The binder covers a mixed surface on the bacterial anti-sigma F factor antagonist: helices carrying hydrophobic and basic side chains, next to loops with acidic and aromatic ones. Every structure and binding effect here is a prediction, and none of these binders has been made or assayed.

Target sequence: MKYEVQENCLTIFLPGELDHHNAEEIRKRSDYLIDQNHIRYVIFDFTDTTFMDSSGIGVIMGRYKRIYMLGGEVCAVHTSERMKKILTMSGVTRIMQIYEEDR

Starting minibinder, 93 residues: GLKDLLEDLAEVINEEFLPGEDPQLALGFWKGTVENYVEAVKKGEEPMFPKEDVLYIIRRQAEVVISKSKSEENKEKLKEIIEKILEEIREVN

The two are predicted to dock like this:
């Protein structure tokens, strides 16, 4: 996983599959970066991501809840059509903006 | 049928896991995925996911629950229920 911080914005470059094998690491690392850099905006970058399970959904929802309580926002970018369907089915699209690959 | 199997799955998950935990999210995702597929096929409409993706999603979500479970008995029950669900999905037409 790769992370980028610019001012109060954290970009999380998600792996090929965001799942229970990597969810805890992402949770711990993003929590640290959010605190250390006073993050208010989180971007989930799905460029390489083709699948997500419920642990991955949990990571996204947990980051959403945390940033929401701070008055900030989260979004997803570079989602494939398949990934957009998974995000829709999981309910994530009800709480944040999803931008497709060419955006 | 699939409804009864999903209820059996919920019973096992509810016994071990609290609301908001990853296995509870998996249960919700299973229900939505299965219901969307079955309803679309019944209406002759295009499902959100093709059959093979539905099967893949179900198998991968099962890994989440099994990895989090601390009960070998529940793991065995989950595996049995999941295999029955997969077989029923293959038979939907």
């Amino acid at each position: 996983m790769k992370y980028e911080v610019q001012e109060n914005c954290l970009t999380i470059f998600l792996p090929g599959e965001l799942d229970h094998h990597n969810a805890e690491e992402i949770r711990k690392r993003s929590d640290y970066l959010i605190d250390q850099n006073h993050i208010r905006y989180v971007i989930f970058d799905f460029t390489d991501t083709t699948f997500m399970d419920s642990s991955g959904i949990g990571v996204i929802m947990g980051r959403y809840k945390r940033i929401y309580m701070l008055g900030g926002e989260v979004c997803a970018v570079h989602t494939s059509e398949r990934m957009k369907k998974i995000l829709t089915m999981s309910g994530v699209t009800r709480i944040m903006q999803i931008y497709e690959e060419d955006r | 049928g699939l409804k009864d199997l999903l209820e059996d799955l919920a019973e096992v998950i509810n016994e071990e896991f609290l609301p908001g935990e990853d296995p509870q999210l998996a249960l919700g995702f299973w229900k939505g995925t299965v219901e969307n597929y079955v309803e679309a096929v019944k209406k002759g409409e295009e499902p959100m996911f093709p059959k093979e993706d539905v099967l893949y999603i179900i198998r991968r979500q099962a890994e989440v629950v099994i990895s989090k479970s601390k009960s070998e008995e529940n793991k065995e029950k989950l595996k049995e229920i999941i295999e029955k669900i997969l077989e029923e999905i293959r038979e939907v037409n």

Binder helix 2 runs from target Ser54 and Ser55 to the hydrophobic patch at Ile86 and Met89, where the following binder loop also rests. Helix 3 faces target Glu17, Asp19, His20, Phe51, Asp53, Ser54 and Arg82. Each mutant is built from, and compared with, the working design, meaning the best sequence so far.

## Mutant 1: E63K

Binder Glu63, in helix 3, lies against target His20. With lysine here, the mutant comes out far behind in the prediction, and no reliable bound arrangement emerges. The charge reversal may upset local electrostatics, though the histidine contact alone does not explain so large an effect.

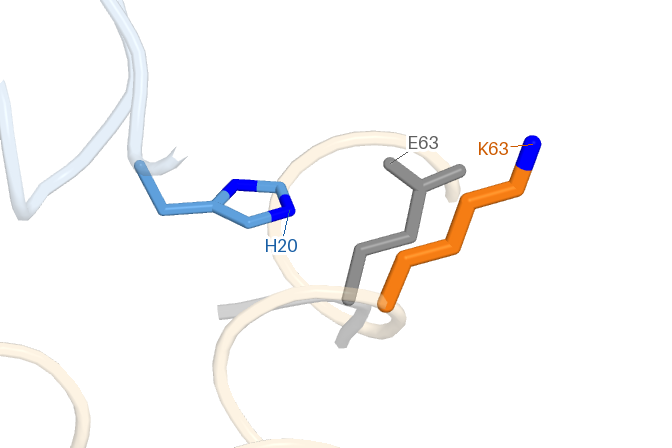
E63K overlaid on the working design's pose near target His20, with the old side chain gray, the new one orange and target residues blue. In every panel, a dashed line is a polar contact in that particular model; the description keeps to bonds found in a majority of the models.

## Mutant 2: T33I

Thr33, in binder helix 2, only grazes target Met89. Isoleucine is predicted to be very harmful, leaving the binder's placement uncertain. A more hydrophobic side chain would seem to suit a methionine neighbor, and the contacts offer no clear reason for the loss.

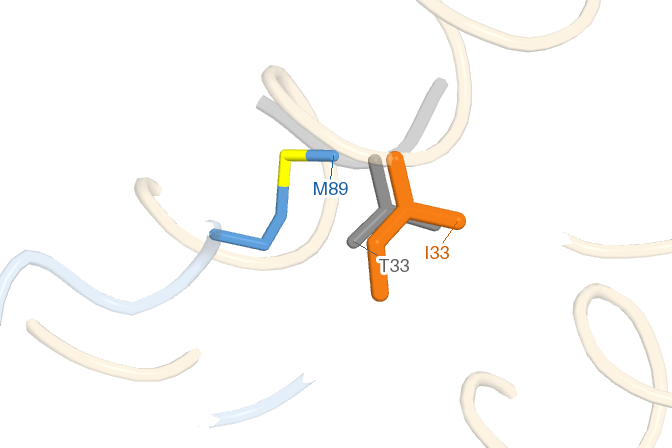
T33I beside target Met89.

## Mutant 3: F29D

The ring of binder Phe29, in helix 2, rests on target Ile86 and Met89. Aspartate is predicted to destabilize the complex severely. There is no dependable model of its contacts, but a short, charged group is probably costly to bury against this nonpolar patch.

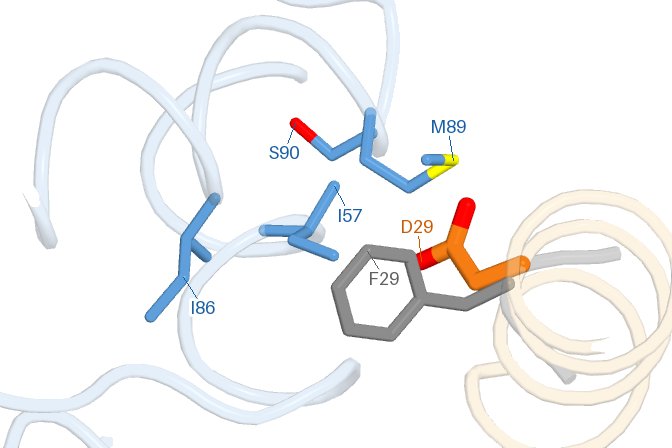
F29D overlaid on the working design's pose, with target Ile57, Ile86, Met89 and Ser90.

## Mutant 4: F29N

Neutral asparagine replaces the same binder ring over target Ile86 and Met89. This mutant also falls far behind in the prediction, with no trustworthy docking. Charge therefore seems not to be the whole problem, since both replacements give up hydrophobic bulk.

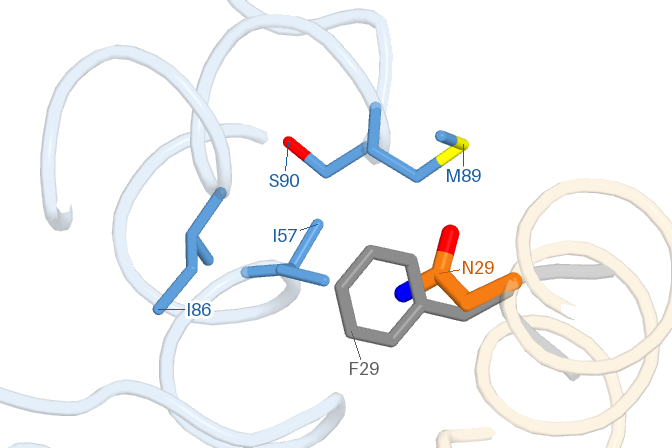
F29N on the working design's pose, facing target Ile57, Ile86, Met89 and Ser90.

## Mutant 5: R60F

Arg60, in binder helix 3, forms salt bridges with target Glu17 and Asp19 and leans on Phe51. Phenylalanine is predicted to be strongly harmful, and the binding mode becomes unclear. A ring could in principle meet Phe51, but it cannot pair with the acids, which likely matters more.

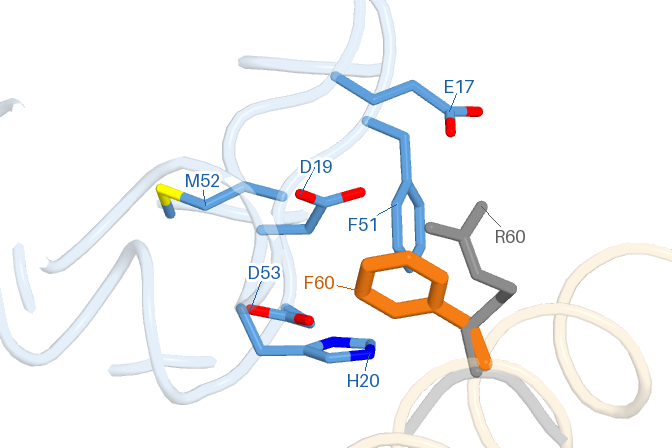
R60F overlaid on the working design's pose, near target Glu17, Asp19 and Phe51.

## Mutant 6: A26I

Binder Ala26, in helix 2, makes only marginal contact with target Ser54. The prediction puts the isoleucine mutant far behind, without a convincing complex. A branched side chain may not fit this close to the target. The starting sequence remains the working design.

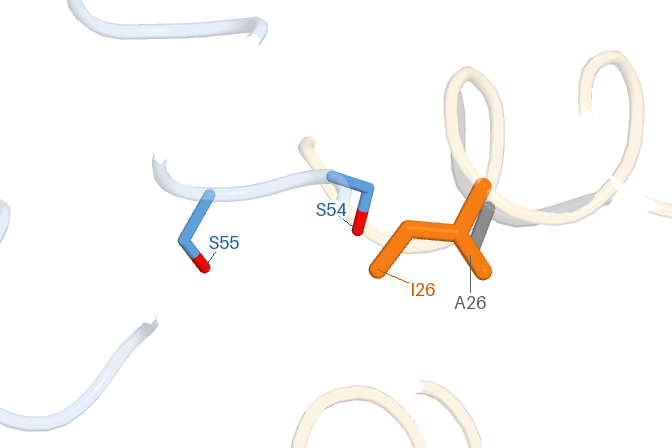
A26I on the working design's pose, beside target Ser54 and Ser55.

## Mutant 7: L25Y

Leu25, in binder helix 2, just brushes target Ser54, Ile57 and Gly58. Tyrosine is predicted to stabilize the complex greatly, and L25Y is carried forward.

The ring settles against those residues and reaches target Met61. Glycine leaves an open spot on a helix surface, which a broad, flat side chain plausibly fills better than leucine. Elsewhere, binder Phe29 gains contact with target Asp53, while binder Gln61 loses its packing against Ser54.

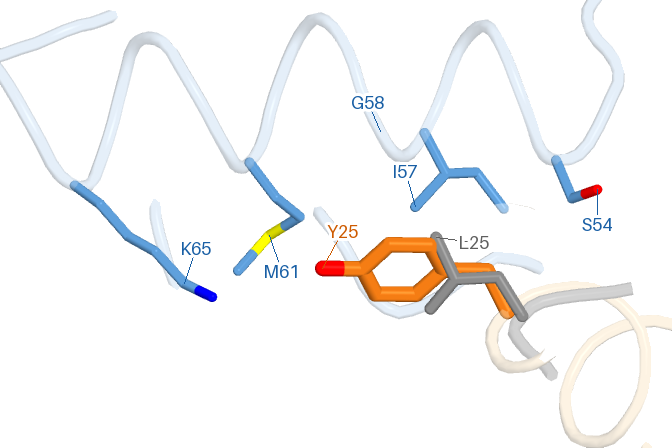
L25Y with target Ser54, Ile57, Gly58, Met61 and Lys65.

## Mutant 8: Q61N

Binder Gln61, in helix 3, touches target Asp53 and hydrogen-bonds to the backbone and side chain of Ser54. Shortening it to asparagine puts the mutant far ahead in the prediction, so Q61N joins the working design.

Asn61 keeps the same interactions. Binder Glu63 comes against target His20, and binder Met48 loses its backbone hydrogen bond to target Lys85. The shorter amide may bond with less strain or less loss of flexibility, but the contacts do not account for the size of the gain.

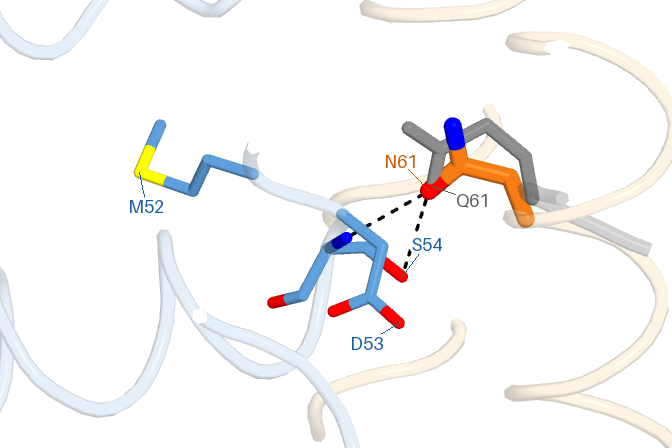
Q61N with target Met52, Asp53 and Ser54.

## Mutant 9: D53Y

The binder's own Asp53, in helix 3, forms a salt bridge with target Arg82. Tyrosine is predicted to destabilize the complex greatly, and the binder cannot be placed reliably. Either the lost charge or the added bulk could be responsible.

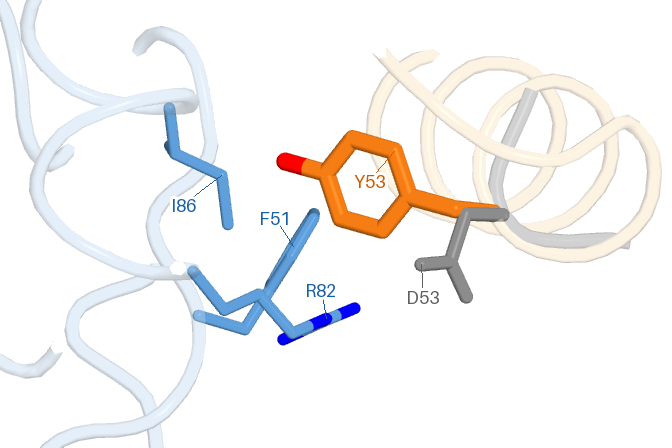
D53Y overlaid on the working design's pose, with target Phe51, Arg82 and Ile86.

## Mutant 10: D53N

Asparagine keeps the size of binder Asp53 while removing the charge that pairs with target Arg82. It too is predicted to be very harmful, yielding no credible bound structure. Taken with the tyrosine result, this points to the salt bridge as the important feature.

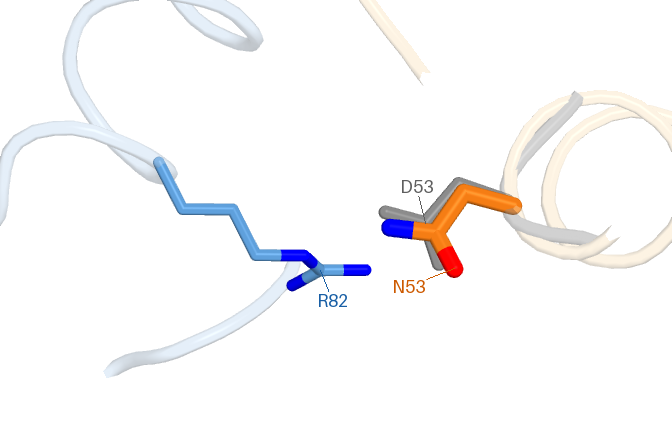
D53N on the working design's pose, opposite target Arg82.

## Mutant 11: V64Y

Val64, in binder helix 3, sits against target His20 and Asp53. The tyrosine mutant comes out behind in the prediction.

Tyr64 keeps target His20 but trades Asp53 for Ser55. Binder Asp22 now rests against Ser54 but loses its hydrogen bonds to Ser54 and Ser55, and binder Tyr25 slips off Ser54. Although binder Met48 regains its bond to target Lys85, the large ring appears to disturb the network around the serines.

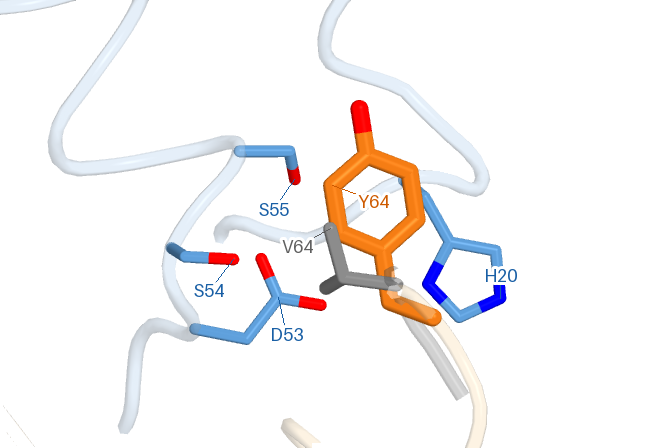
V64Y with target His20, Asp53, Ser54 and Ser55.

## Mutant 12: F49L

Phe49, in the loop between binder helices 2 and 3, contacts target Lys85, Ile86 and Met89. Leucine is predicted to be helpful, and F49L is kept alongside L25Y/Q61N.

Leu49 retains only Lys85, while neighboring Met48 picks up target Thr88 and binder Glu63 leaves His20. A smaller residue may let the loop settle more comfortably, though the contacts give no obvious explanation.

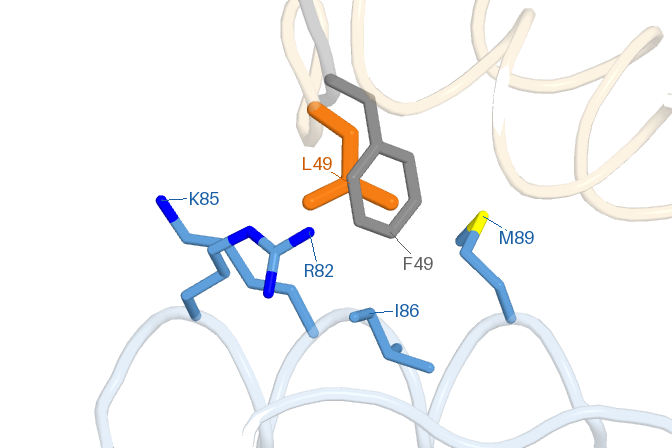
F49L with target Arg82, Lys85, Ile86 and Met89.

## Mutant 13: D22G

Asp22, in binder helix 2, now forms a salt bridge with target Arg27. It also hydrogen-bonds to Ser54 through its backbone, and lies against and bonds to Ser55. Glycine is predicted to destabilize the complex.

Gly22 merely skims Ser54. Binder Asn61 loses its packing against target Asp53, while binder Ile57 meets target Phe51. The missing polar interactions are the likely cost.

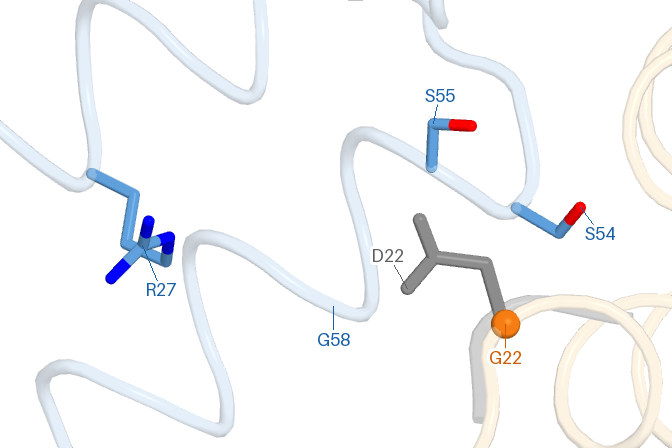
D22G with target Arg27, Ser54, Ser55 and Gly58.

## Mutant 14: R60P

Proline replaces binder Arg60, the partner of target Glu17, Asp19 and Phe51. The mutant lands far behind in the prediction, with its binding geometry unresolved. Like phenylalanine, proline cannot form the salt bridges, and it may also distort helix 3.

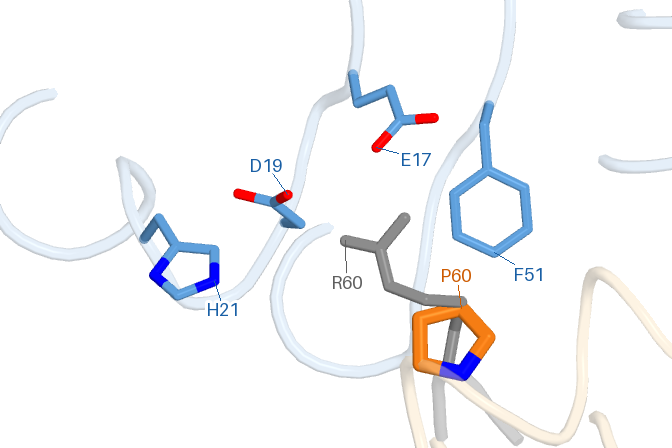
R60P overlaid on the working design's pose, with target Glu17, Asp19, His21 and Phe51.

## Mutant 15: D22H

Histidine takes the place of binder Asp22, which engages target Arg27, Ser54 and Ser55. The mutation is predicted to be severely harmful.

His22 makes only glancing contact with Ser54, Ser55 and Gly58, and binder Tyr25 loses its packing against Ser54. Histidine forfeits the same polar interactions as glycine, and its bulk may explain the heavier penalty.

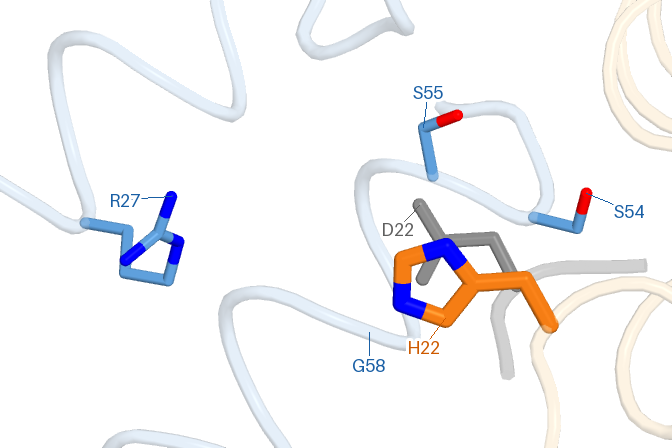
D22H with target Arg27, Ser54, Ser55 and Gly58.

## Mutant 16: F29N

In the current working design, binder Phe29 rests against target Asp53, Ile57, Met89 and Ser90. Asparagine again comes out far behind in the prediction, with no well-defined complex. The mutations kept since the earlier attempt apparently cannot compensate for losing this ring.

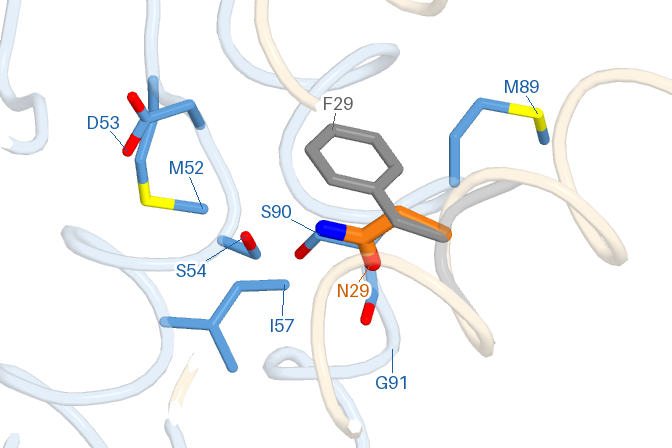
F29N on the working design's pose, near target Asp53, Ile57, Met89 and Ser90.

## Mutant 17: Y25V

Binder Tyr25 spans target Ser54, Ile57, Gly58 and Met61. Valine is predicted to destabilize the complex sharply.

Val25 still meets Ser54 and Ile57 but falls short of Gly58 and Met61. Binder Asp22 loses its salt bridge to target Arg27, while binder Glu63 returns to His20. As with the original leucine, the side chain seems too small to cover this helix face.

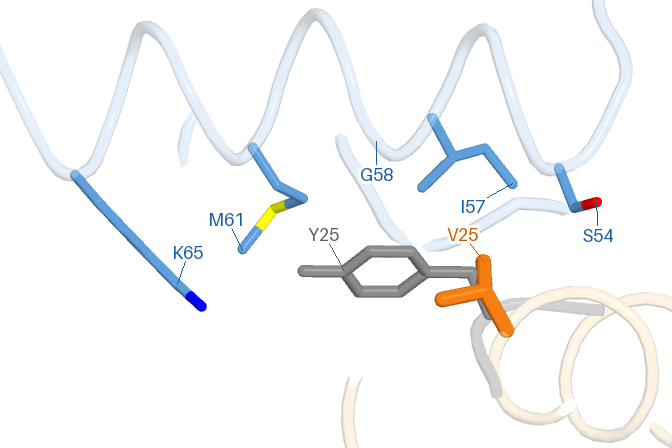
Y25V with target Ser54, Ile57, Gly58, Met61 and Lys65.

## What the predictions favor

The best design in the series is L25Y/F49L/Q61N, which comes out far ahead of the start in the prediction and has a confidently modelled interface.

Final sequence: GLKDLLEDLAEVINEEFLPGEDPQYALGFWKGTVENYVEAVKKGEEPMLPKEDVLYIIRRNAEVVISKSKSEENKEKLKEIIEKILEEIREVN

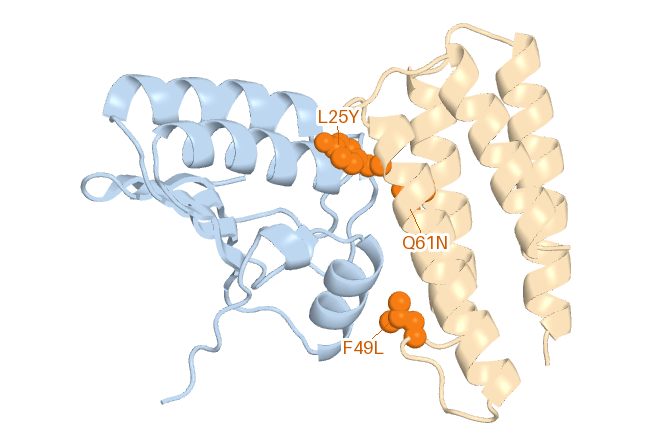
The final complex, with the target pale blue, the binder pale orange and side chains that differ from the start as orange spheres.

The predictions favor aromatic rings on binder helix 2: tyrosine at 25 across target Gly58 and Met61, and phenylalanine at 29 against target Ile57 and Met89. Around these they favor complementary charges, with binder Asp22 facing target Arg27, binder Asp53 facing Arg82, and binder Arg60 facing Glu17 and Asp19.

Elsewhere on the binder, compact side chains are preferred: asparagine at 61 to hydrogen-bond with target Ser54, leucine over phenylalanine at 49, and valine over tyrosine at 64. The changes predicted to weaken binding, and so to avoid, are removing the paired charges, placing small polar residues at 29, shrinking position 25, introducing isoleucine at 26 or 33, and switching Glu63 to lysine.